A tryptophan on a strand of the target is the landmark of this site, with helices alongside presenting small aliphatic side chains, arginines and a glutamate next to a tyrosine. The target is a putative transcriptional regulator from Oxalobacteraceae, or possibly one domain of it, and the binder is a nanobody. Structures and binding effects alike are predictions from modelled interfaces, not measurements.

Target: MKPMKFGIATVAEQRARSLAIAAGARQRMPGEPDVWFPSISALASVLSDENMALLRCIREAKPESMKELARLAGKQESNVSRSLHTMQEYGLVRLVKTGRTVKPEVAVSEVTLSLPC

Starting nanobody: QVQLQESGGGLVQAGGSLRLSCATSTHLSSLLLVAWFRQAPGKEREFVAVLLLSDGRTDYANSVKNRFTISRDNAKNTVYLQMNSLKPEDTAVYYCAAIRKLRFGAFLPGGFNWGQGTQVTVSS

A model of the two together, with the target as the first chain:
Amino acid sequence: MKPMKFGIATVAEQRARSLAIAAGARQRMPGEPDVWFPSISALASVLSDENMALLRCIREAKPESMKELARLAGKQESNVSRSLHTMQEYGLVRLVKTGRTVKPEVAVSEVTLSLPC
Amino acid sequence: QVQLQESGGGLVQAGGSLRLSCATSTHLSSLLLVAWFRQAPGKEREFVAVLLLSDGRTDYANSVKNRFTISRDNAKNTVYLQMNSLKPEDTAVYYCAAIRKLRFGAFLPGGFNWGQGTQVTVSS
């Protein structure tokens, strides 16, 4: 497991950063965020109370499948699956195939947020 | 992962035109940007053009400004590079690259997906 850093940057700032990276003259500095969200609202859609509860459940109960996680969380499996795939997209969760089942695992030790104030 | 396939390269005389295509494995609406780069033998890869898919803004390297045009066809999930008034110094392997938009609009820095490249050769 590894730590992860999130940041907030406007669409315009991210475009400028992306153009610099695309131009090959980019310098991604050590300690920069791993993920940049356009707003706090967007970040909160990923780090929602619901998703944080799922992460805690995975860490504590170590379910062997998405079906077991859904049962423990009191949620429909389809909704849990959607949440987990979103969180995997962001590197918060790893979905490991074991035969015919998929085991969710927490992929991060901590998440920090870098906000310009 | 987004897969990118370039096509349309070839040999052309100076002053001629060529249109490169970059077919993507996903809808263009799922991408943040698509860019073209080129690399001549013995040189570093250099930026050519970029299309920001959310608002359609474009930008170009000075060396190709007013000669090259980047565009898109959403129905075909394809981005184009129209290259006019070609010069021998435009000879290079041309690569397309894309950054995928994540759910809720976030970015992964360095999350470029690259095509395999297509050769453009401009004879004098």
């Amino acid at each position: 497991m590894k730590p992860m850093k999130f940041g907030i940057a406007t669409v315009a700032e991210q475009r400028a950063r992306s153009l610099a990276i695309a131009a090959g003259a980019r310098q991604r500095m050590p300690g920069e965020p791993d993920v940049w969200f356009p707003s706090i609202s967007a970040l909160a859609s990923v780090l929602s109370d619901e998703n944080m509860a799922l992460l805690r459940c995975i860490r504590e109960a170590k379910p062997e499948s998405m079906k077991e996680l859904a049962r423990l969380a009191g949620k429909q499996e389809s909704n849990v699956s959607r949440s987990l795939h979103t969180m995997q997209e962001y590197g918060l969760v790893r979905l490991v195939k074991t035969g015919r089942t998929v085991k969710p695992e927490v992929a991060v030790s901590e998440v920090t947020l870098s906000l310009p104030c | 992962q987004v897969q990118l396939q370039e096509s349309g390269g070839g040999l052309v005389q100076a002053g001629g035109s060529l249109r490169l295509s970059c077919a993507t494995s996903t809808h263009l609406s799922s991408l943040l940007l698509v860019a073209w780069f080129r690399q001549a033998p013995g040189k570093e890869r250099e930026f050519v053009a970029v299309l920001l898919l959310s608002d359609g803004r474009t930008d170009y390297a000075n060396s190709v400004k007013n000669r090259f045009t980047i565009s898109r066809d959403n129905a075909k999930n394809t981005v184009y590079l129209q290259m006019n008034s070609l010069k021998p110094e435009d000879t290079a392997v041309y690569y397309c690259a894309a950054i995928r938009k994540l759910r809720f609009g976030a970015f992964l820095p360095g999350g470029f997906n690259w095509g395999q490249g297509t050769q453009v050769t401009v004879s004098s």

Numbering is sequential along each chain, not by an antibody scheme. Each candidate changes the template, the best design so far, and is compared with it.

## Candidate 1: positions 52 and 109

Leu52→Gln/Pro109→Ser changes a CDR2 leucine lying against target Arg15 and a CDR3 proline resting on target Arg28, Asp34 and Trp36. The modelled interface improves, and this becomes the template. Gln52 only grazes the target, but Ser109 hydrogen-bonds to target Trp36 and the backbone of Pro33 and Asp34. Serine's hydroxyl and backbone NH, both absent in proline, may explain the gain, though neither change is tested alone.

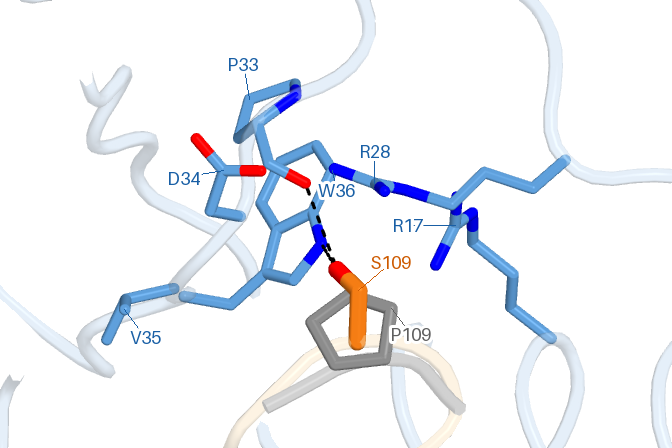
Pro109→Ser near target Arg28, Pro33, Asp34 and Trp36, with the old side chain gray, the new one orange and target residues blue. Throughout, dashed lines are the polar contacts of just the one model drawn; some don't hold up in repeat predictions, and the text doesn't count them.

## Candidate 2: positions 104 and 109

Phe104→Gly/Ser109→Asp removes a CDR3 ring from target Ala42, Ser45 and Val46 and replaces the hydrogen-bonding serine. The pair is predicted to be harmless, and the template stays. Gly104 makes only glancing contact, while Asp109 forms salt bridges with target Arg17 and Arg28. Gains and losses may cancel, but their shares cannot be separated.

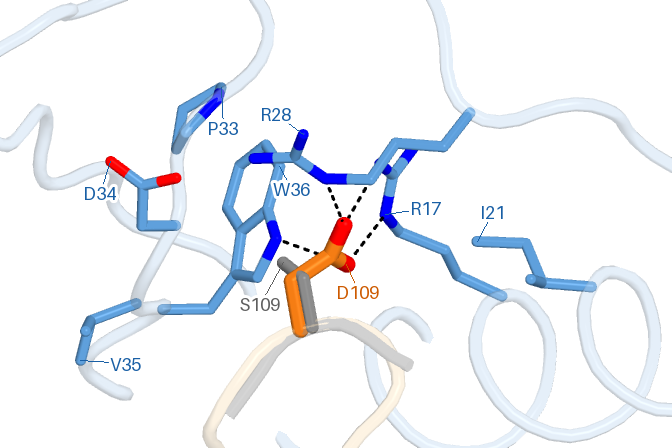
Ser109→Asp with target Arg17, Arg28, Asp34 and Trp36.

## Candidate 3: positions 104 and 105

Phe104→Gln/Gly105→Val replaces the same ring and a glycine that brushes target Pro38. The modelled interface deteriorates. Gln104 touches target Phe37 and Ala42 and hydrogen-bonds to Ser45, while Val105 adds little contact. The amide may suit this largely nonpolar patch poorly, or valine may restrict a loop that relies on glycine's flexibility.

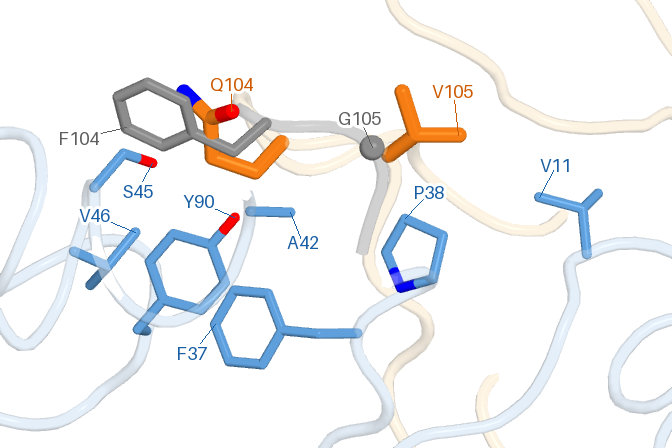
Phe104→Gln/Gly105→Val with target Phe37, Pro38, Ala42 and Ser45.

## Candidate 4: positions 102 and 107

In CDR3, Leu102→Met/Phe107→Arg alters a leucine lying on target Glu89 and Tyr90, and a phenylalanine that leans on target Gln14 and pairs its backbone with Trp36. This is predicted to be very harmful. Met102 keeps the leucine's partners, but Arg107 now also presses against target Arg15, and binder Arg45 loses a hydrogen bond to the backbone of target Ala22. Charge repulsion is plausible, although the methionine may contribute.

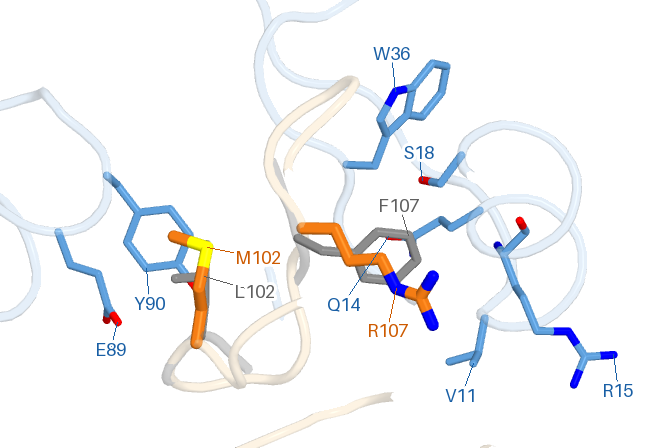
Leu102→Met/Phe107→Arg with target Gln14, Arg15, Trp36, Glu89 and Tyr90.

## Candidate 5: position 107

Phe107→Thr changes only the ring beside target Gln14. The modelled interface improves greatly, giving a new template. Thr107 keeps the backbone pairing with target Trp36 and hydrogen-bonds to Gln14, while binder Leu32 gains contact with target Val11. A compact, strand-favoring side chain with a hydroxyl seems to suit the glutamine better than a bulky ring.

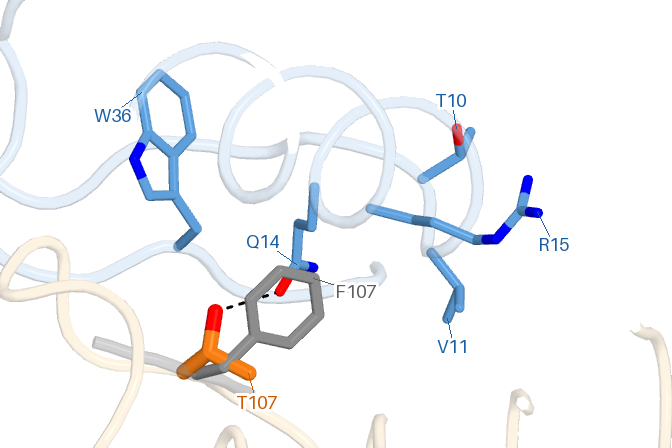
Phe107→Thr with target Val11, Gln14 and Trp36.

## Candidate 6: position 109

Ser109→Asp, now alone, replaces the serine bonded to target Pro33, Asp34 and Trp36. The change is predicted to be harmful. Salt bridges to target Arg17 and Arg28 form again, but the bond to Pro33 disappears and only the backbone-to-backbone bond to Asp34 remains there. Aspartate cannot donate hydrogen bonds as a hydroxyl does, and the ion pairs apparently fail to compensate.

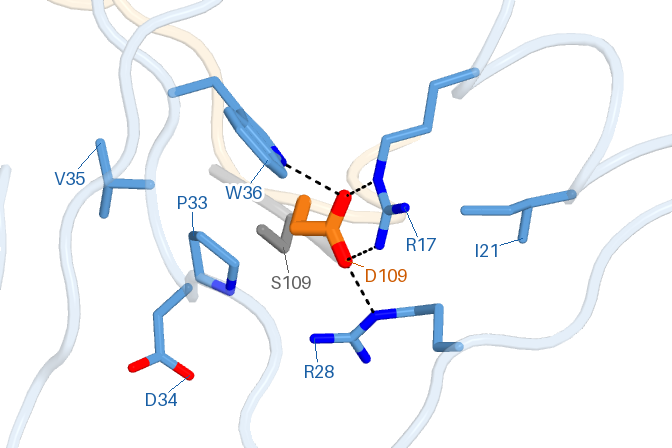
Ser109→Asp with target Arg17, Arg28, Pro33 and Asp34.

## Candidate 7: positions 104 and 112

Phe104→Leu/Phe112→Arg replaces CDR3 rings that rest, respectively, on target Ala42, Ser45, Val46 and Thr86 and on target Ser18, Leu19 and Ala22. The modelled interface deteriorates sharply, and the binder has no reliable placement. Since an earlier pair tolerated glycine at 104, putting charge on the mostly nonpolar patch under 112 is the likelier, though unproven, cause.

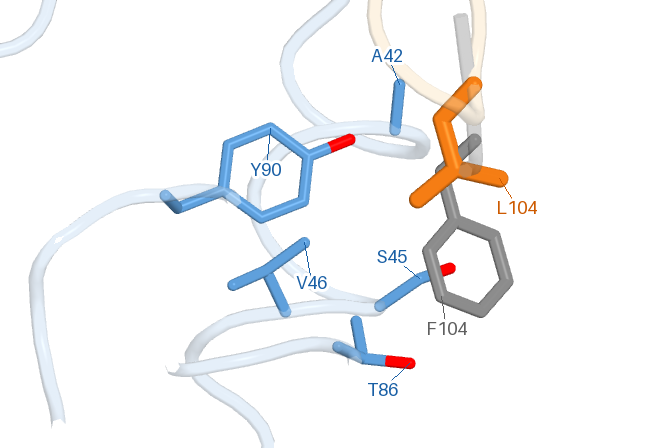
Phe104→Leu with target Ala42, Ser45, Val46 and Thr86.

## Candidate 8: positions 58 and 99

Thr58→Asp/Ile99→Val involves a CDR2 threonine without lasting target contact and a CDR3 isoleucine that skims target Ser18. The modelled interface is essentially unchanged, and neither change is kept. Asp58 stays clear and Val99 still skims the serine, so both positions appear peripheral.

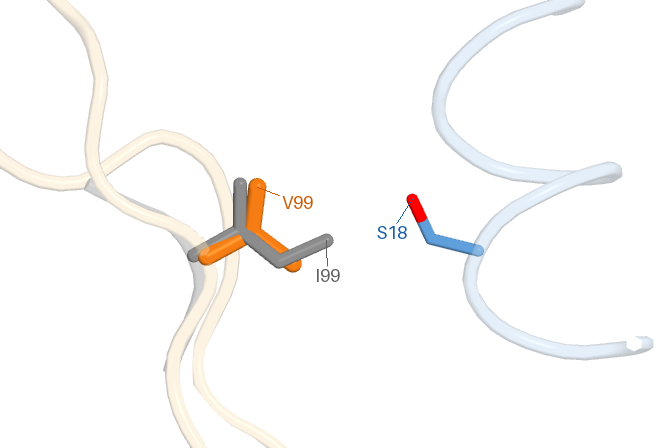
Ile99→Val beside target Ser18.

## Candidate 9: positions 102 and 107

Leu102→Ile/Thr107→Ile changes the leucine on target Glu89 and Tyr90 and the threonine bonded to target Gln14. A large deterioration of the modelled interface follows. Both isoleucines touch the same partners, but the hydrogen bond to Gln14 is gone and binder Arg103 leaves target Arg82. The missing hydroxyl is a reasonable suspect, as is the altered branching at 102.

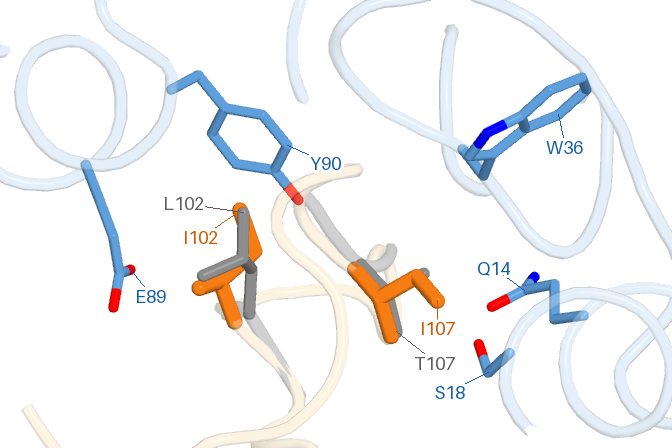
Leu102→Ile/Thr107→Ile with target Gln14, Trp36, Glu89 and Tyr90.

## Candidate 10: position 103

Arg103→Pro replaces a CDR3 arginine that hydrogen-bonds to target Thr86, lies near the like-charged Arg82, and bonds through backbone to Glu89 and Tyr90. It is predicted to be harmless but is not adopted. Pro103 rests on target Thr86 and Glu89 and retains the bond to Tyr90. Relief from repulsion may offset the lost hydrogen bonds.

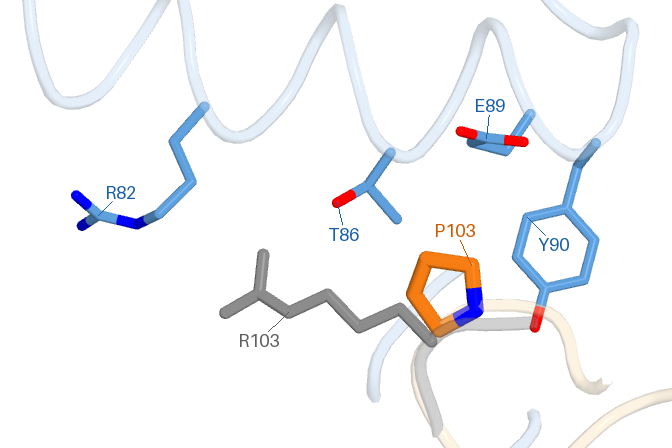
Arg103→Pro with target Arg82, Thr86, Glu89 and Tyr90.

## Candidate 11: position 103

Arg103→Asp reverses the charge between target Arg82 and Glu89. The prediction is severely harmful, with no dependable pose. As proline is tolerated, losing the arginine is probably not the problem. More likely, a short acid sits badly near target Glu89, whatever attraction Arg82 offers.

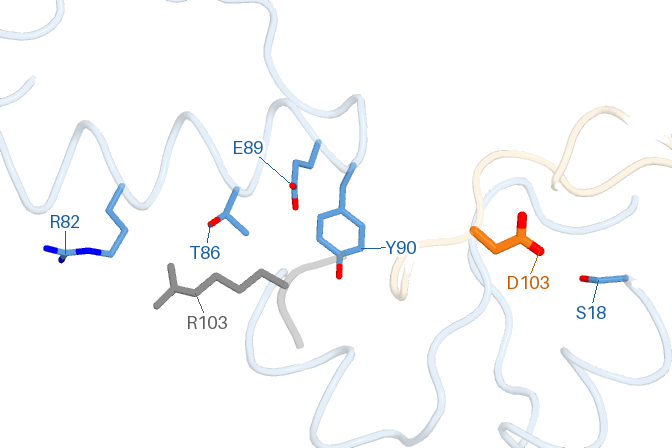
Arg103→Asp laid onto the earlier design's pose, with target Arg82, Thr86 and Glu89.

## Candidate 12: position 107

Thr107→Ser removes a methyl group from the residue bonded to target Gln14 and Trp36. The modelled interface deteriorates. Ser107 keeps both bonds, although binder Ser109 loses one to the backbone of target Asp34. The hydroxyl alone is apparently insufficient, and threonine's branching may steady this stretch of loop.

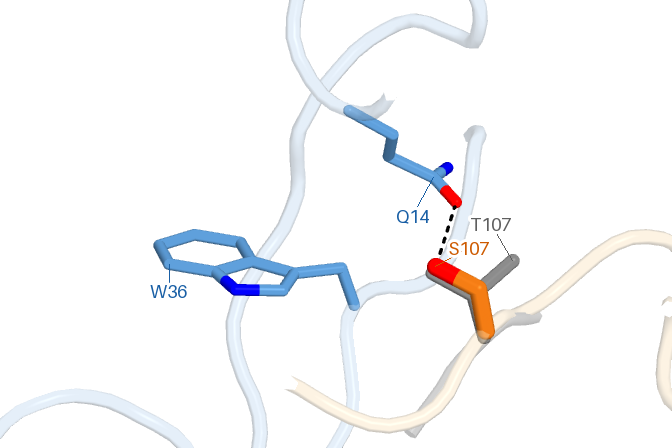
Thr107→Ser with target Gln14 and Trp36.

## Candidate 13: position 102

Leu102→Glu puts an acid where leucine covers target Glu89 and Tyr90. It is predicted to be highly harmful, and the pose becomes uncertain. Trading a nonpolar contact for like charge beside the target's glutamate is the likely cost.

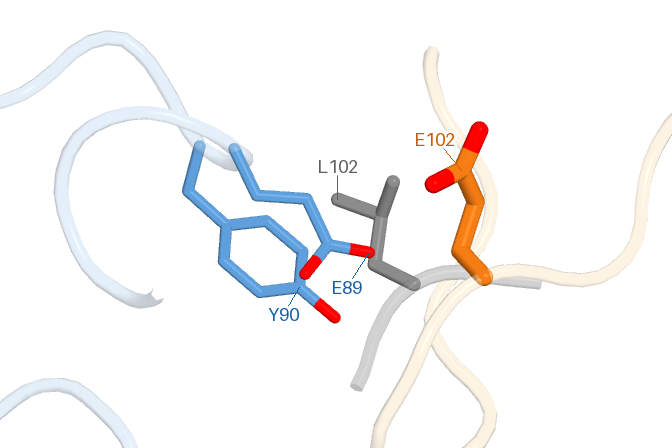
Leu102→Glu with target Glu89 and Tyr90.

## Candidate 14: positions 50 and 106

Val50→Leu/Ala106→Ile enlarges a CDR2 valine touching target Leu19 and a CDR3 alanine set against target Phe37 and Tyr90. The modelled interface deteriorates badly, leaving no trustworthy arrangement. Crowding is plausible, especially against the aromatic rings, but either change could be responsible.

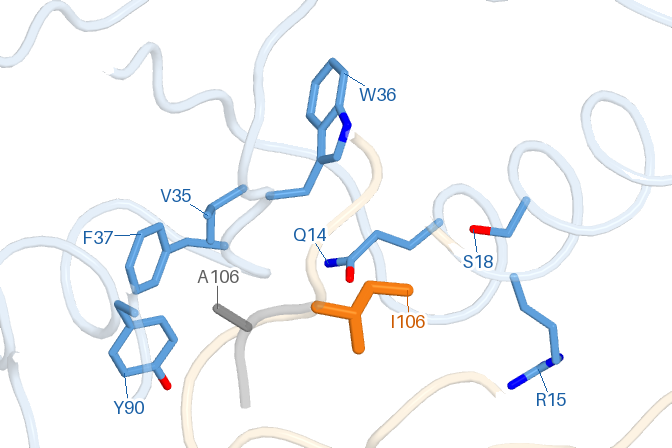
Ala106→Ile with target Trp36, Phe37 and Tyr90.

## Candidate 15: position 58

Thr58→Gln alters the CDR2 residue that makes no persistent target contact. The predicted effect is neutral, and the template stands. Glutamine also stays clear, consistent with a position outside the interface.

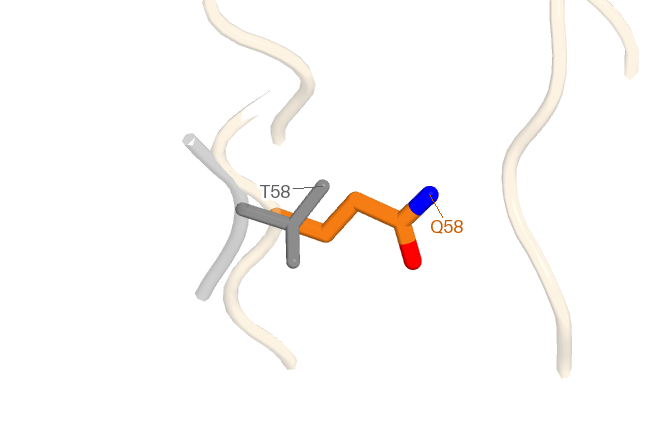
Thr58→Gln, with no target residue close enough to be drawn.

## Candidate 16: position 50

Val50→Ala trims the side chain against target Leu19. The modelled interface holds steady, and valine is retained. Ala50 still reaches that leucine, and binder Leu33 now joins it, perhaps making up for the lost bulk.

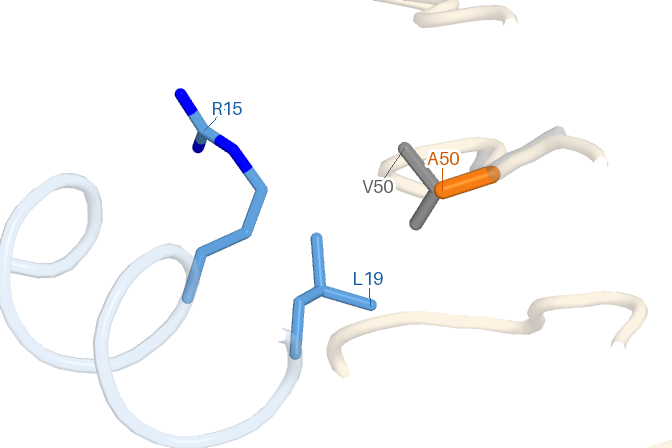
Val50→Ala with target Arg15 and Leu19.

## Candidate 17: positions 33 and 107

Leu33→Tyr/Thr107→Lys replaces a CDR1 leucine lying against target Arg15 and the threonine bonded to target Gln14. The pair is predicted to be very harmful, and no convincing pose emerges. Lysine may clash in charge with target Arg15, as suspected for arginine here, but the bulkier tyrosine could also interfere.

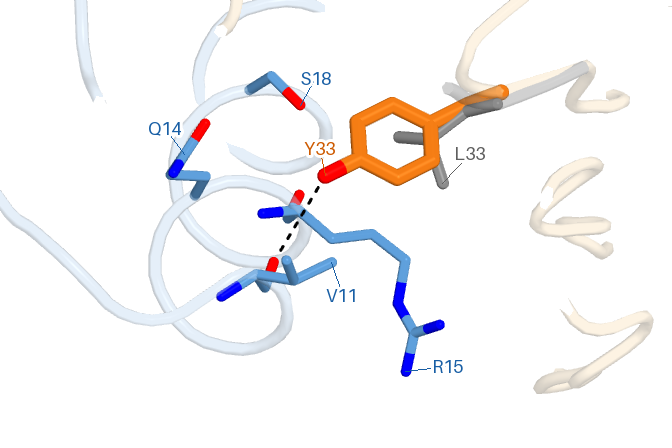
Leu33→Tyr with target Val11, Gln14, Arg15 and Ser18.

## The resulting design

The best design is candidate 5, which carries Leu52→Gln/Phe107→Thr/Pro109→Ser. Its modelled interface is confidently placed and much improved over the start.

Final nanobody: QVQLQESGGGLVQAGGSLRLSCATSTHLSSLLLVAWFRQAPGKEREFVAVLQLSDGRTDYANSVKNRFTISRDNAKNTVYLQMNSLKPEDTAVYYCAAIRKLRFGATLSGGFNWGQGTQVTVSS

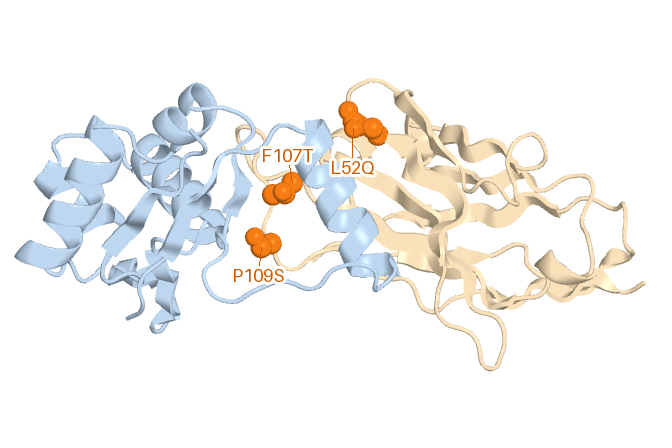
The whole final complex, with the target pale blue, the binder pale orange and side chains that differ from the start as orange spheres.

## What the target asks of a binder

The predictions favor a CDR3 that pairs its backbone with target Asp34 and Trp36 and presents small hydroxyl side chains. Threonine at 107, facing target Gln14, is the best-supported choice, outperforming both phenylalanine and serine. At 109, serine is preferred to aspartate despite the acid's salt bridges.

Nonpolar contacts surround this core. Binder Leu102 and Ala106 meet target Tyr90, and binder Phe37, Phe47, Val50 and Phe112 cover the helix around target Leu19. Binder Phe104 lies by target Ala42 and Val46, though it is not shown to be essential. Position 58 is permissive, and alanine at 50, valine at 99 and proline at 103 are tolerated.

The clearest thing to avoid is an acid at 102 or 103, near target Glu89, which already has a salt bridge to binder Arg100. Paired changes also caution, less certainly, against positive charge at 107 or 112 and extra bulk at 33, 50 or 106.